# Side-chain swaps in a minibinder against a UspA domain protein

The target was a UspA domain-containing protein from Methanomassiliicoccales.

Target sequence: MSLYDSILIATDGSETSNLAVRNGLEIAKNNSSEVTVLYVFDTEYYAAATGSVPSAEAIKNLSNVVSKSAMDYVLREAAARGIEVNPKVIIGHPAETIIEESAKHSLVVCGSVGRTNVSRILLGSVAEKVARMAACPVLICRKMQ

Starting binder: MSEKEIKKEFLKKLNENHNLVLEIYDGDNADEAIKAFDKALLELAKEYGDILKSDFEDGEFILYETDDFVIYAIKKD

All structures and binding effects described here were computed rather than measured.

## N15→Q + D31→I + G49→D

Adding N15→Q + D31→I + G49→D made essentially no difference to predicted binding. Binder Q15 reached target P137, while I31 traded a hydrogen bond to target N30 for packing against E26 and N30. Binder position 49 made no lasting contact either way. The starting design remained the current lead.

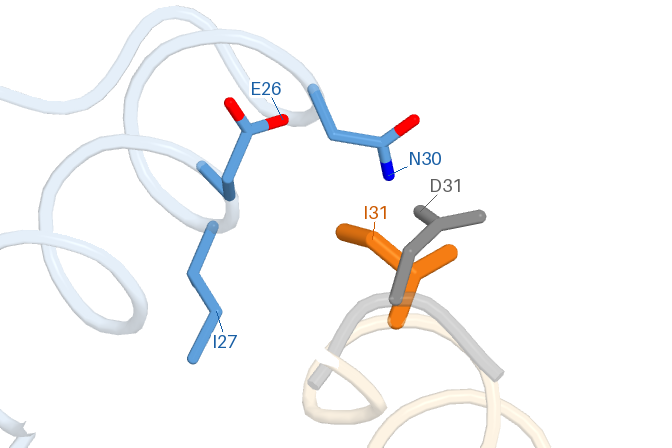
Binder D31→I beside target E26, I27 and N30, with the old side chain gray, the new one orange and target residues blue. Here and below, any dashes link polar atoms that lie close in one sampled model; the text follows the consensus of the predictions, so the two can differ.

## E23→V + D26→L

Here E23→V + D26→L lowered predicted binding. Valine still lay against target I140 and R142 but could not replace the glutamate's salt bridge to R142, a likely source of the loss. Binder position 26 only grazed that arginine before and after.

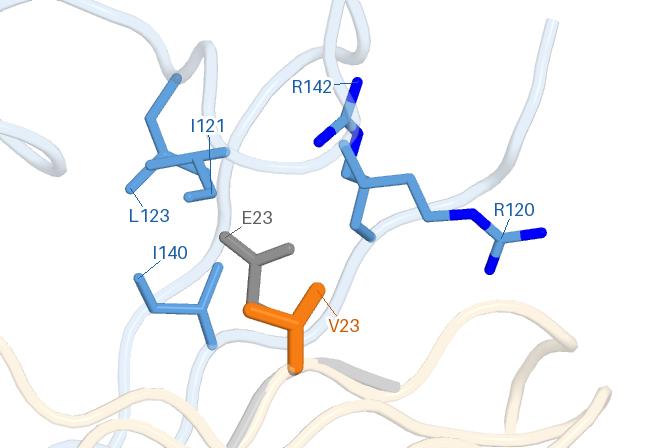
Binder E23→V near target I140 and R142.

## V21→R + L22→H

V21→R + L22→H was expected to weaken binding greatly, and no reliable complex emerged. In the current lead, these first-strand residues rested on target A131 and L139, respectively. Larger, polar side chains probably suited that nonpolar surface poorly.

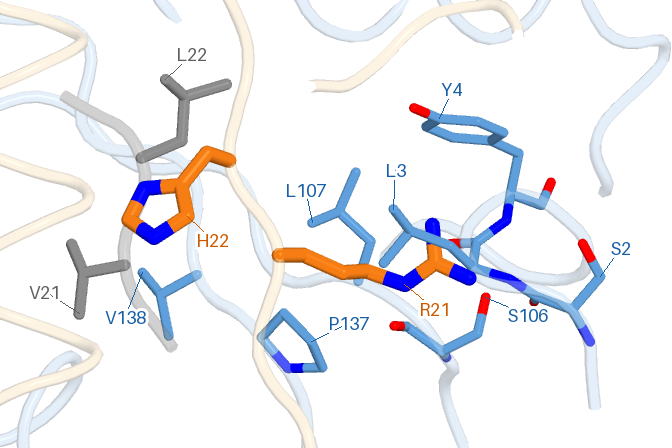
Binder V21→R + L22→H laid onto the earlier pose, near target L3, Y4, P137 and V138.

## L20→I + D31→I + F37→M

For L20→I + D31→I + F37→M, modelled binding was steady. Binder I20 preserved the contact with target P137 and the backbone bond to V138, and I31 met target I27 and N30. Binder M37 only brushed target L3, where phenylalanine had packed, so small gains and losses may have cancelled.

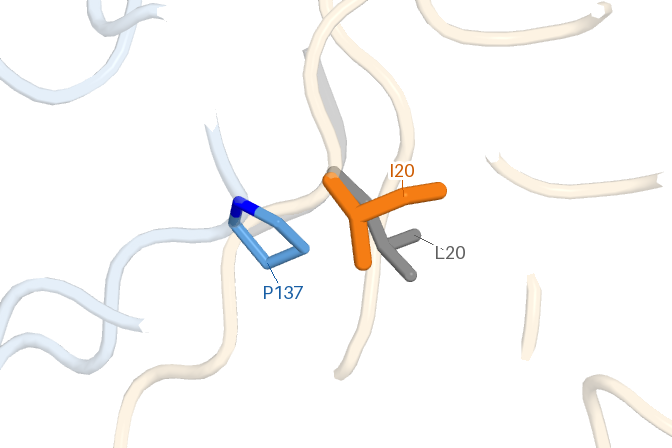
Binder L20→I beside target P137.

## V21→S + I24→M + D31→N

Adding V21→S + I24→M + D31→N made predicted binding much weaker. Serine largely gave up the contact with target A131. Methionine kept the backbone pairing but exchanged target C141 for N23, and asparagine hydrogen-bonded to target E26 and N30. Poorer nonpolar packing along the binder's strand was a plausible cause, though no swap was isolated.

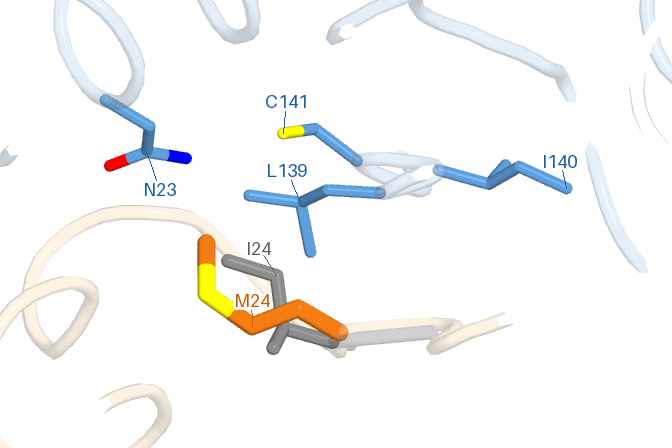
Binder I24→M among target N23, L139 and C141.

## I24→Y + D38→V + I74→Q

Here I24→Y + D38→V + I74→Q sharply lowered computed binding. Tyrosine retained the backbone bonds but lay against target N23 instead of L139 and C141, suggesting that the ring did not fit isoleucine's space. Valine also removed the hydrogen bond to target Y4, while glutamine stayed against target R132.

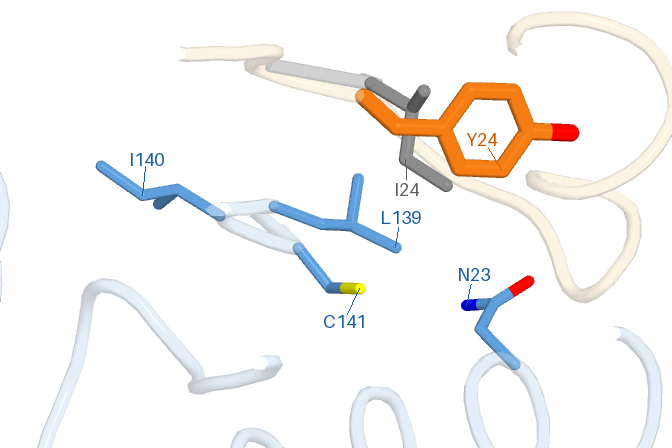
Binder I24→Y with target N23, L139 and C141.

## L22→R + Y25→R + D38→N

L22→R + Y25→R + D38→N was expected to weaken binding severely, and the binder could not be placed with confidence. Binder L22 had covered target L139, Y25 had leaned on target R142 and M144, and D38 had bonded to target Y4. The arginines may have buried one charge and set another beside R142.

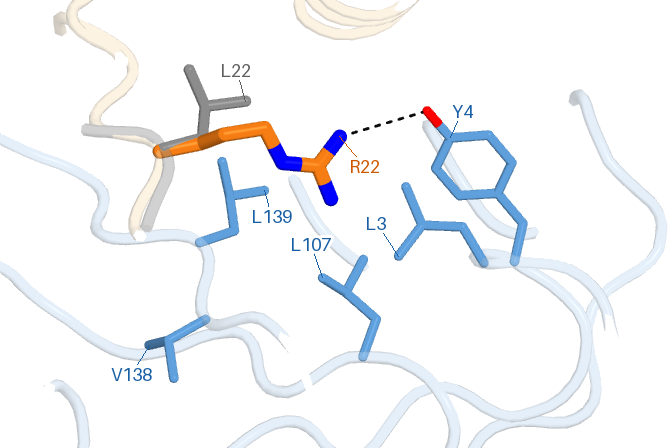
Binder L22→R near target L107, V138 and L139.

## E23→A + Y25→I

For E23→A + Y25→I, predicted binding was lower. Alanine lost the salt bridge to target R142 and scarcely reached I140, while isoleucine failed to reproduce the tyrosine's packing against target R142 and M144. Both swaps loosened the hold on the same arginine, which probably mattered.

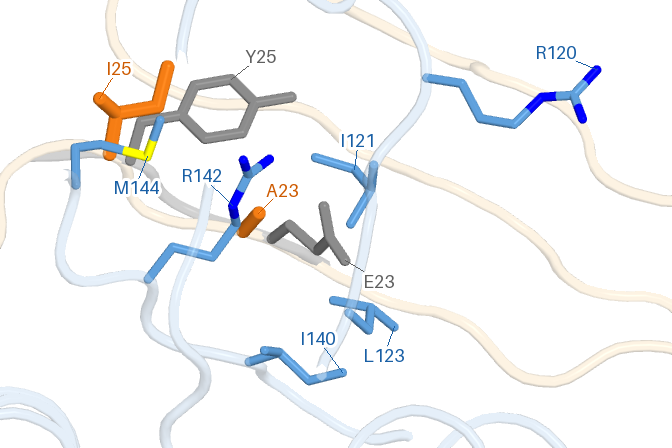
Binder E23→A + Y25→I beside target I140, R142 and M144.

## D67→Q + D77→W

Adding D67→Q + D77→W left modelled binding about the same. The tryptophan spread across target E128, K129, R132 and M133 at the cost of the salt bridge to R132, so broader contact brought no evident benefit. Binder position 67 stayed out of the interface.

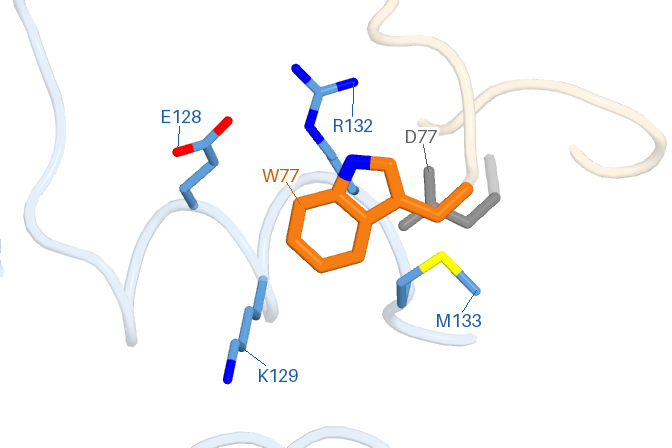
Binder D77→W with target E128, K129, R132 and M133.

## Y64→K + D77→N

Here Y64→K + D77→N kept predicted binding steady. Neither residue at binder position 64 engaged the target, and N77 only skimmed target R132 and M133. Losing the terminal salt bridge again without penalty suggested that it was dispensable.

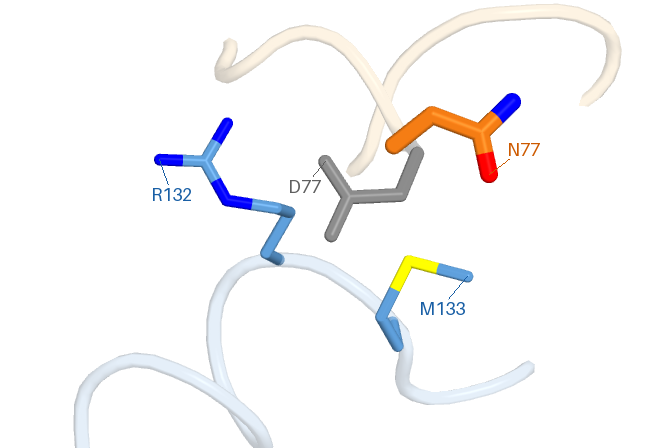
Binder D77→N beside target R132 and M133.

## L22→A + E23→N + I74→D

L22→A + E23→N + I74→D was expected to weaken binding substantially. Alanine kept the backbone bonds to target V138 and I140 but no longer covered L139. Asparagine bonded to the backbone of target R120 in place of the R142 salt bridge, and aspartate hardly touched target R132. Backbone pairing alone appeared insufficient.

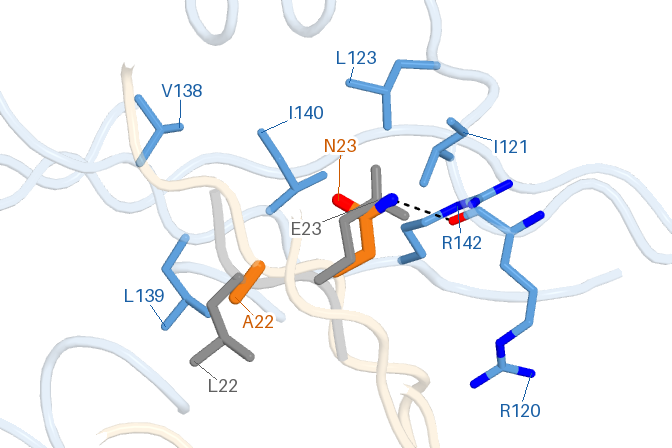
Binder L22→A + E23→N near target R120, L139, I140 and R142.

## L22→S + E65→L

For L22→S + E65→L, computed binding was far lower, with no dependable pose. Binder E65 had made no persistent target contact, so suspicion fell on the small, polar serine replacing leucine against target L139. An effect of L65 on the binder's fold could not be excluded.

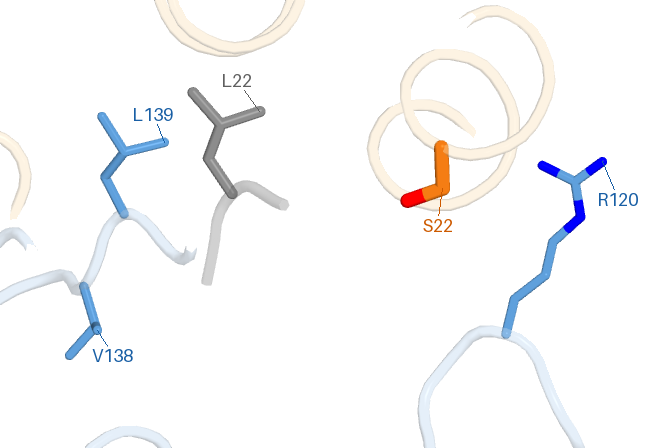
Binder L22→S laid onto the earlier pose, near target V138 and L139.

## L22→D + A30→V + I34→M

Adding L22→D + A30→V + I34→M made predicted binding far weaker and left the binder's placement uncertain. Aspartate would be costly to bury against target L139. The helix swaps may also have disturbed the fit of binder A30 against target N23, and of binder I34 against target Y4 and I27.

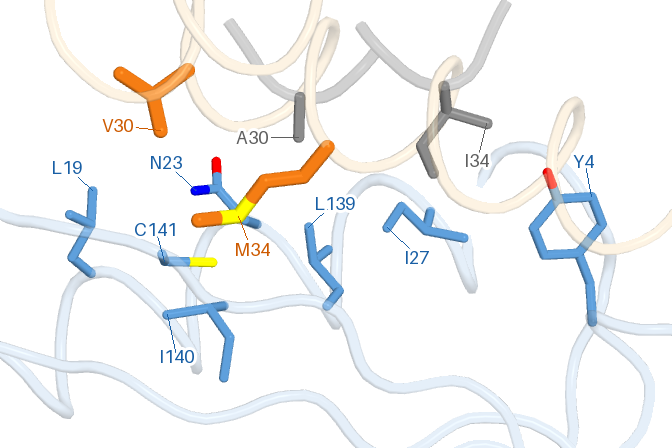
Binder A30→V + I34→M laid onto the earlier pose, near target Y4, N23 and I27.

## I24→E + A30→L

Here I24→E + A30→L lowered modelled binding drastically, again without a trustworthy complex. Glutamate put a charge where isoleucine had met target L139 and C141, and leucine added bulk where alanine had sat against target N23. Either could have spoiled the fit.

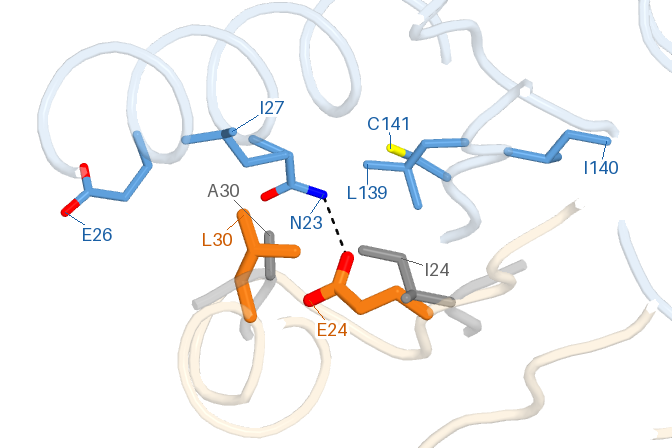
Binder I24→E + A30→L with target N23, I27, L139 and C141.

## Y72→M + I74→M

Y72→M + I74→M was expected to leave binding as it was. Binder M72 lost the tyrosine's contact with target I121, while M74 kept target R132 and added A131. The binder's third strand seemed more forgiving than its first. The starting design was still the current lead.

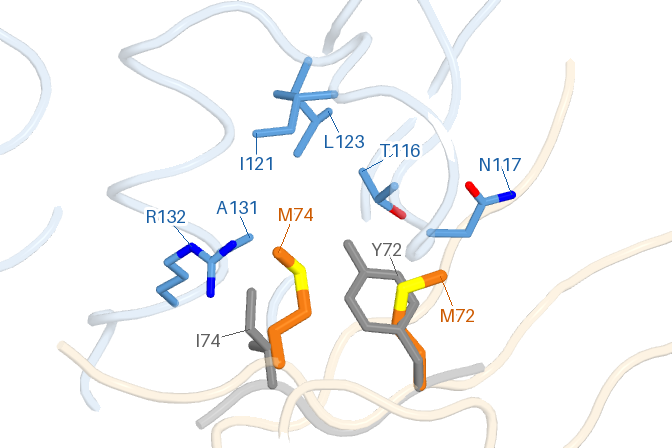
Binder Y72→M + I74→M near target I121, A131 and R132.

## F37→M + L41→I

For F37→M + L41→I, predicted binding was much higher, and this variant became the current lead. Binder position 37 moved its contact from target L3 to Y4, and I41 lightly touched both, where leucine had made no lasting contact. The binder's first helix also engaged: K4 formed a salt bridge with target D5, K7 met target L3, and N15 bonded to the backbone of target A134.

The pair may have let the helices settle more closely around the target's N-terminal segment. F37→M had appeared earlier in a neutral variant, which pointed to L41→I or the combination, but neither swap was tested alone.

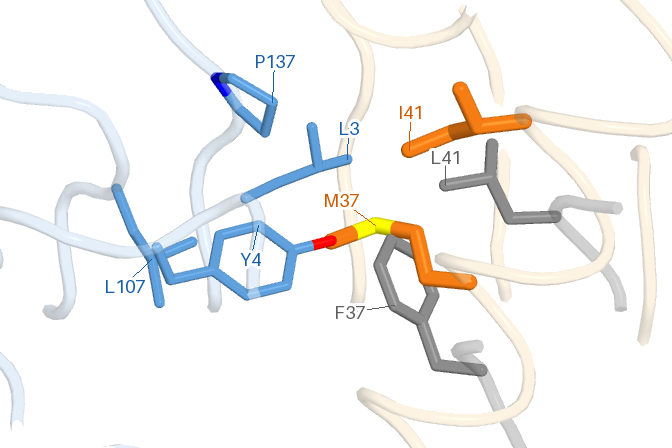
Binder F37→M + L41→I beside target L3, Y4, L107 and P137.

## N15→F + I24→N

Adding N15→F + I24→N to the new lead made computed binding much weaker. Phenylalanine reached target L3 and P137 but surrendered the hydrogen bond to A134. Asparagine left target L139 and C141, and its backbone pairing slid from I140 and R142 to R142 and M144 as the pose shifted. Binder I24 may therefore have helped hold the strand in register.

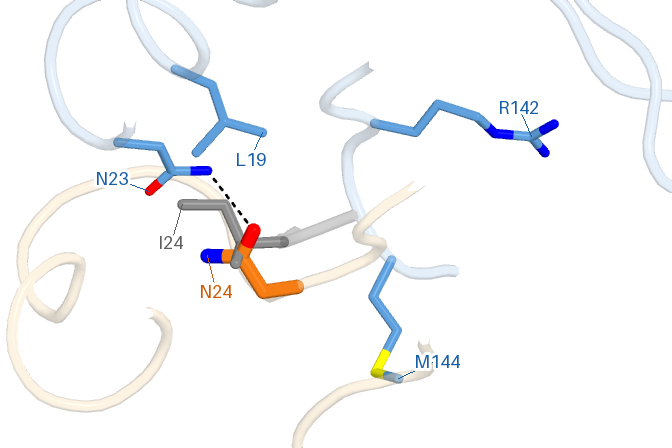
Binder I24→N near target N23, R142 and M144, with the old binder laid onto the new pose.

## L20→I + D31→I + A73→I

Here L20→I + D31→I + A73→I raised predicted binding, and all three swaps joined the current lead. Binder D31 had sat near the like charge of target E26; isoleucine removed that pairing and packed against target E26, I27 and N30. Binder I20 kept leucine's contacts, and position 73 remained off the interface.

Charge relief was an appealing explanation, but D31→I had appeared in two neutral variants, once with L20→I. The gain may thus have depended on the remodelled helix or on A73→I acting within the binder; the contacts did not settle it.

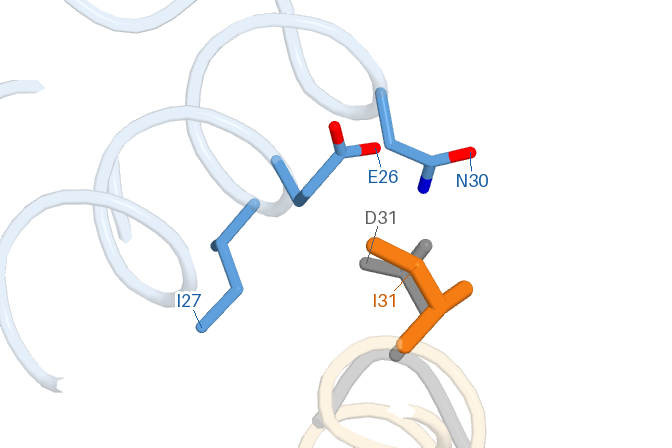
Binder D31→I with target E26, I27 and N30.

## L22→V + Y72→I

L22→V + Y72→I was expected to leave binding about unchanged, and was not carried forward. Valine preserved the backbone bonds and the packing against target L139, so a somewhat smaller hydrophobic residue apparently sufficed. Binder I72 lost target I121 and merely grazed R120.

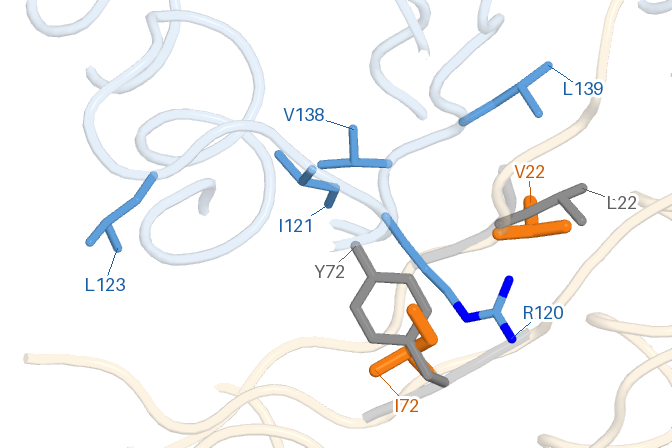
Binder L22→V + Y72→I near target R120, I121, V138 and L139.

## What this target wants from a binder

The best design carried L20→I + D31→I + F37→M + L41→I + A73→I. It was predicted to bind far better than the start, with a confidently modelled interface.

Final binder: MSEKEIKKEFLKKLNENHNIVLEIYDGDNAIEAIKAMDKAILELAKEYGDILKSDFEDGEFILYETDDFVIYIIKKD

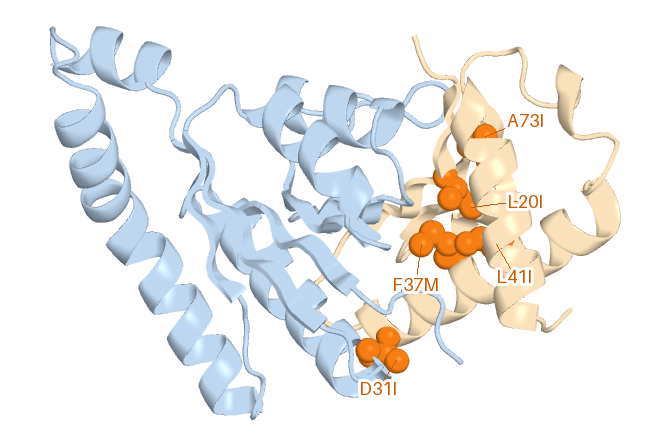
The final complex, with the target pale blue, the binder pale orange and side chains that differ from the start as orange spheres.

The predictions favored a binder strand, residues 20 to 24, paired backbone to backbone with target V138 to R142. Along it, they preferred leucine or isoleucine at 20, valine at 21, leucine or valine at 22, glutamate at 23 for target R142, and isoleucine at 24 for target L139 and C141.

They also favored hydrophobic side chains on the binder's second helix, with a small A30 followed by I31, I34, M37 and I41, facing the target's N23 to N30 stretch, L3 and Y4. Binder K4, K7 and N15 extended that footprint, whereas positions 72 and 77 tolerated change.

The swaps to avoid were polar or charged residues at binder positions 21, 22 and 24, alanine at 22, methionine or tyrosine at 24, and loss of the acid at 23. Every variant combined swaps, so these predicted preferences remained inferences, best supported at positions 22 and 24.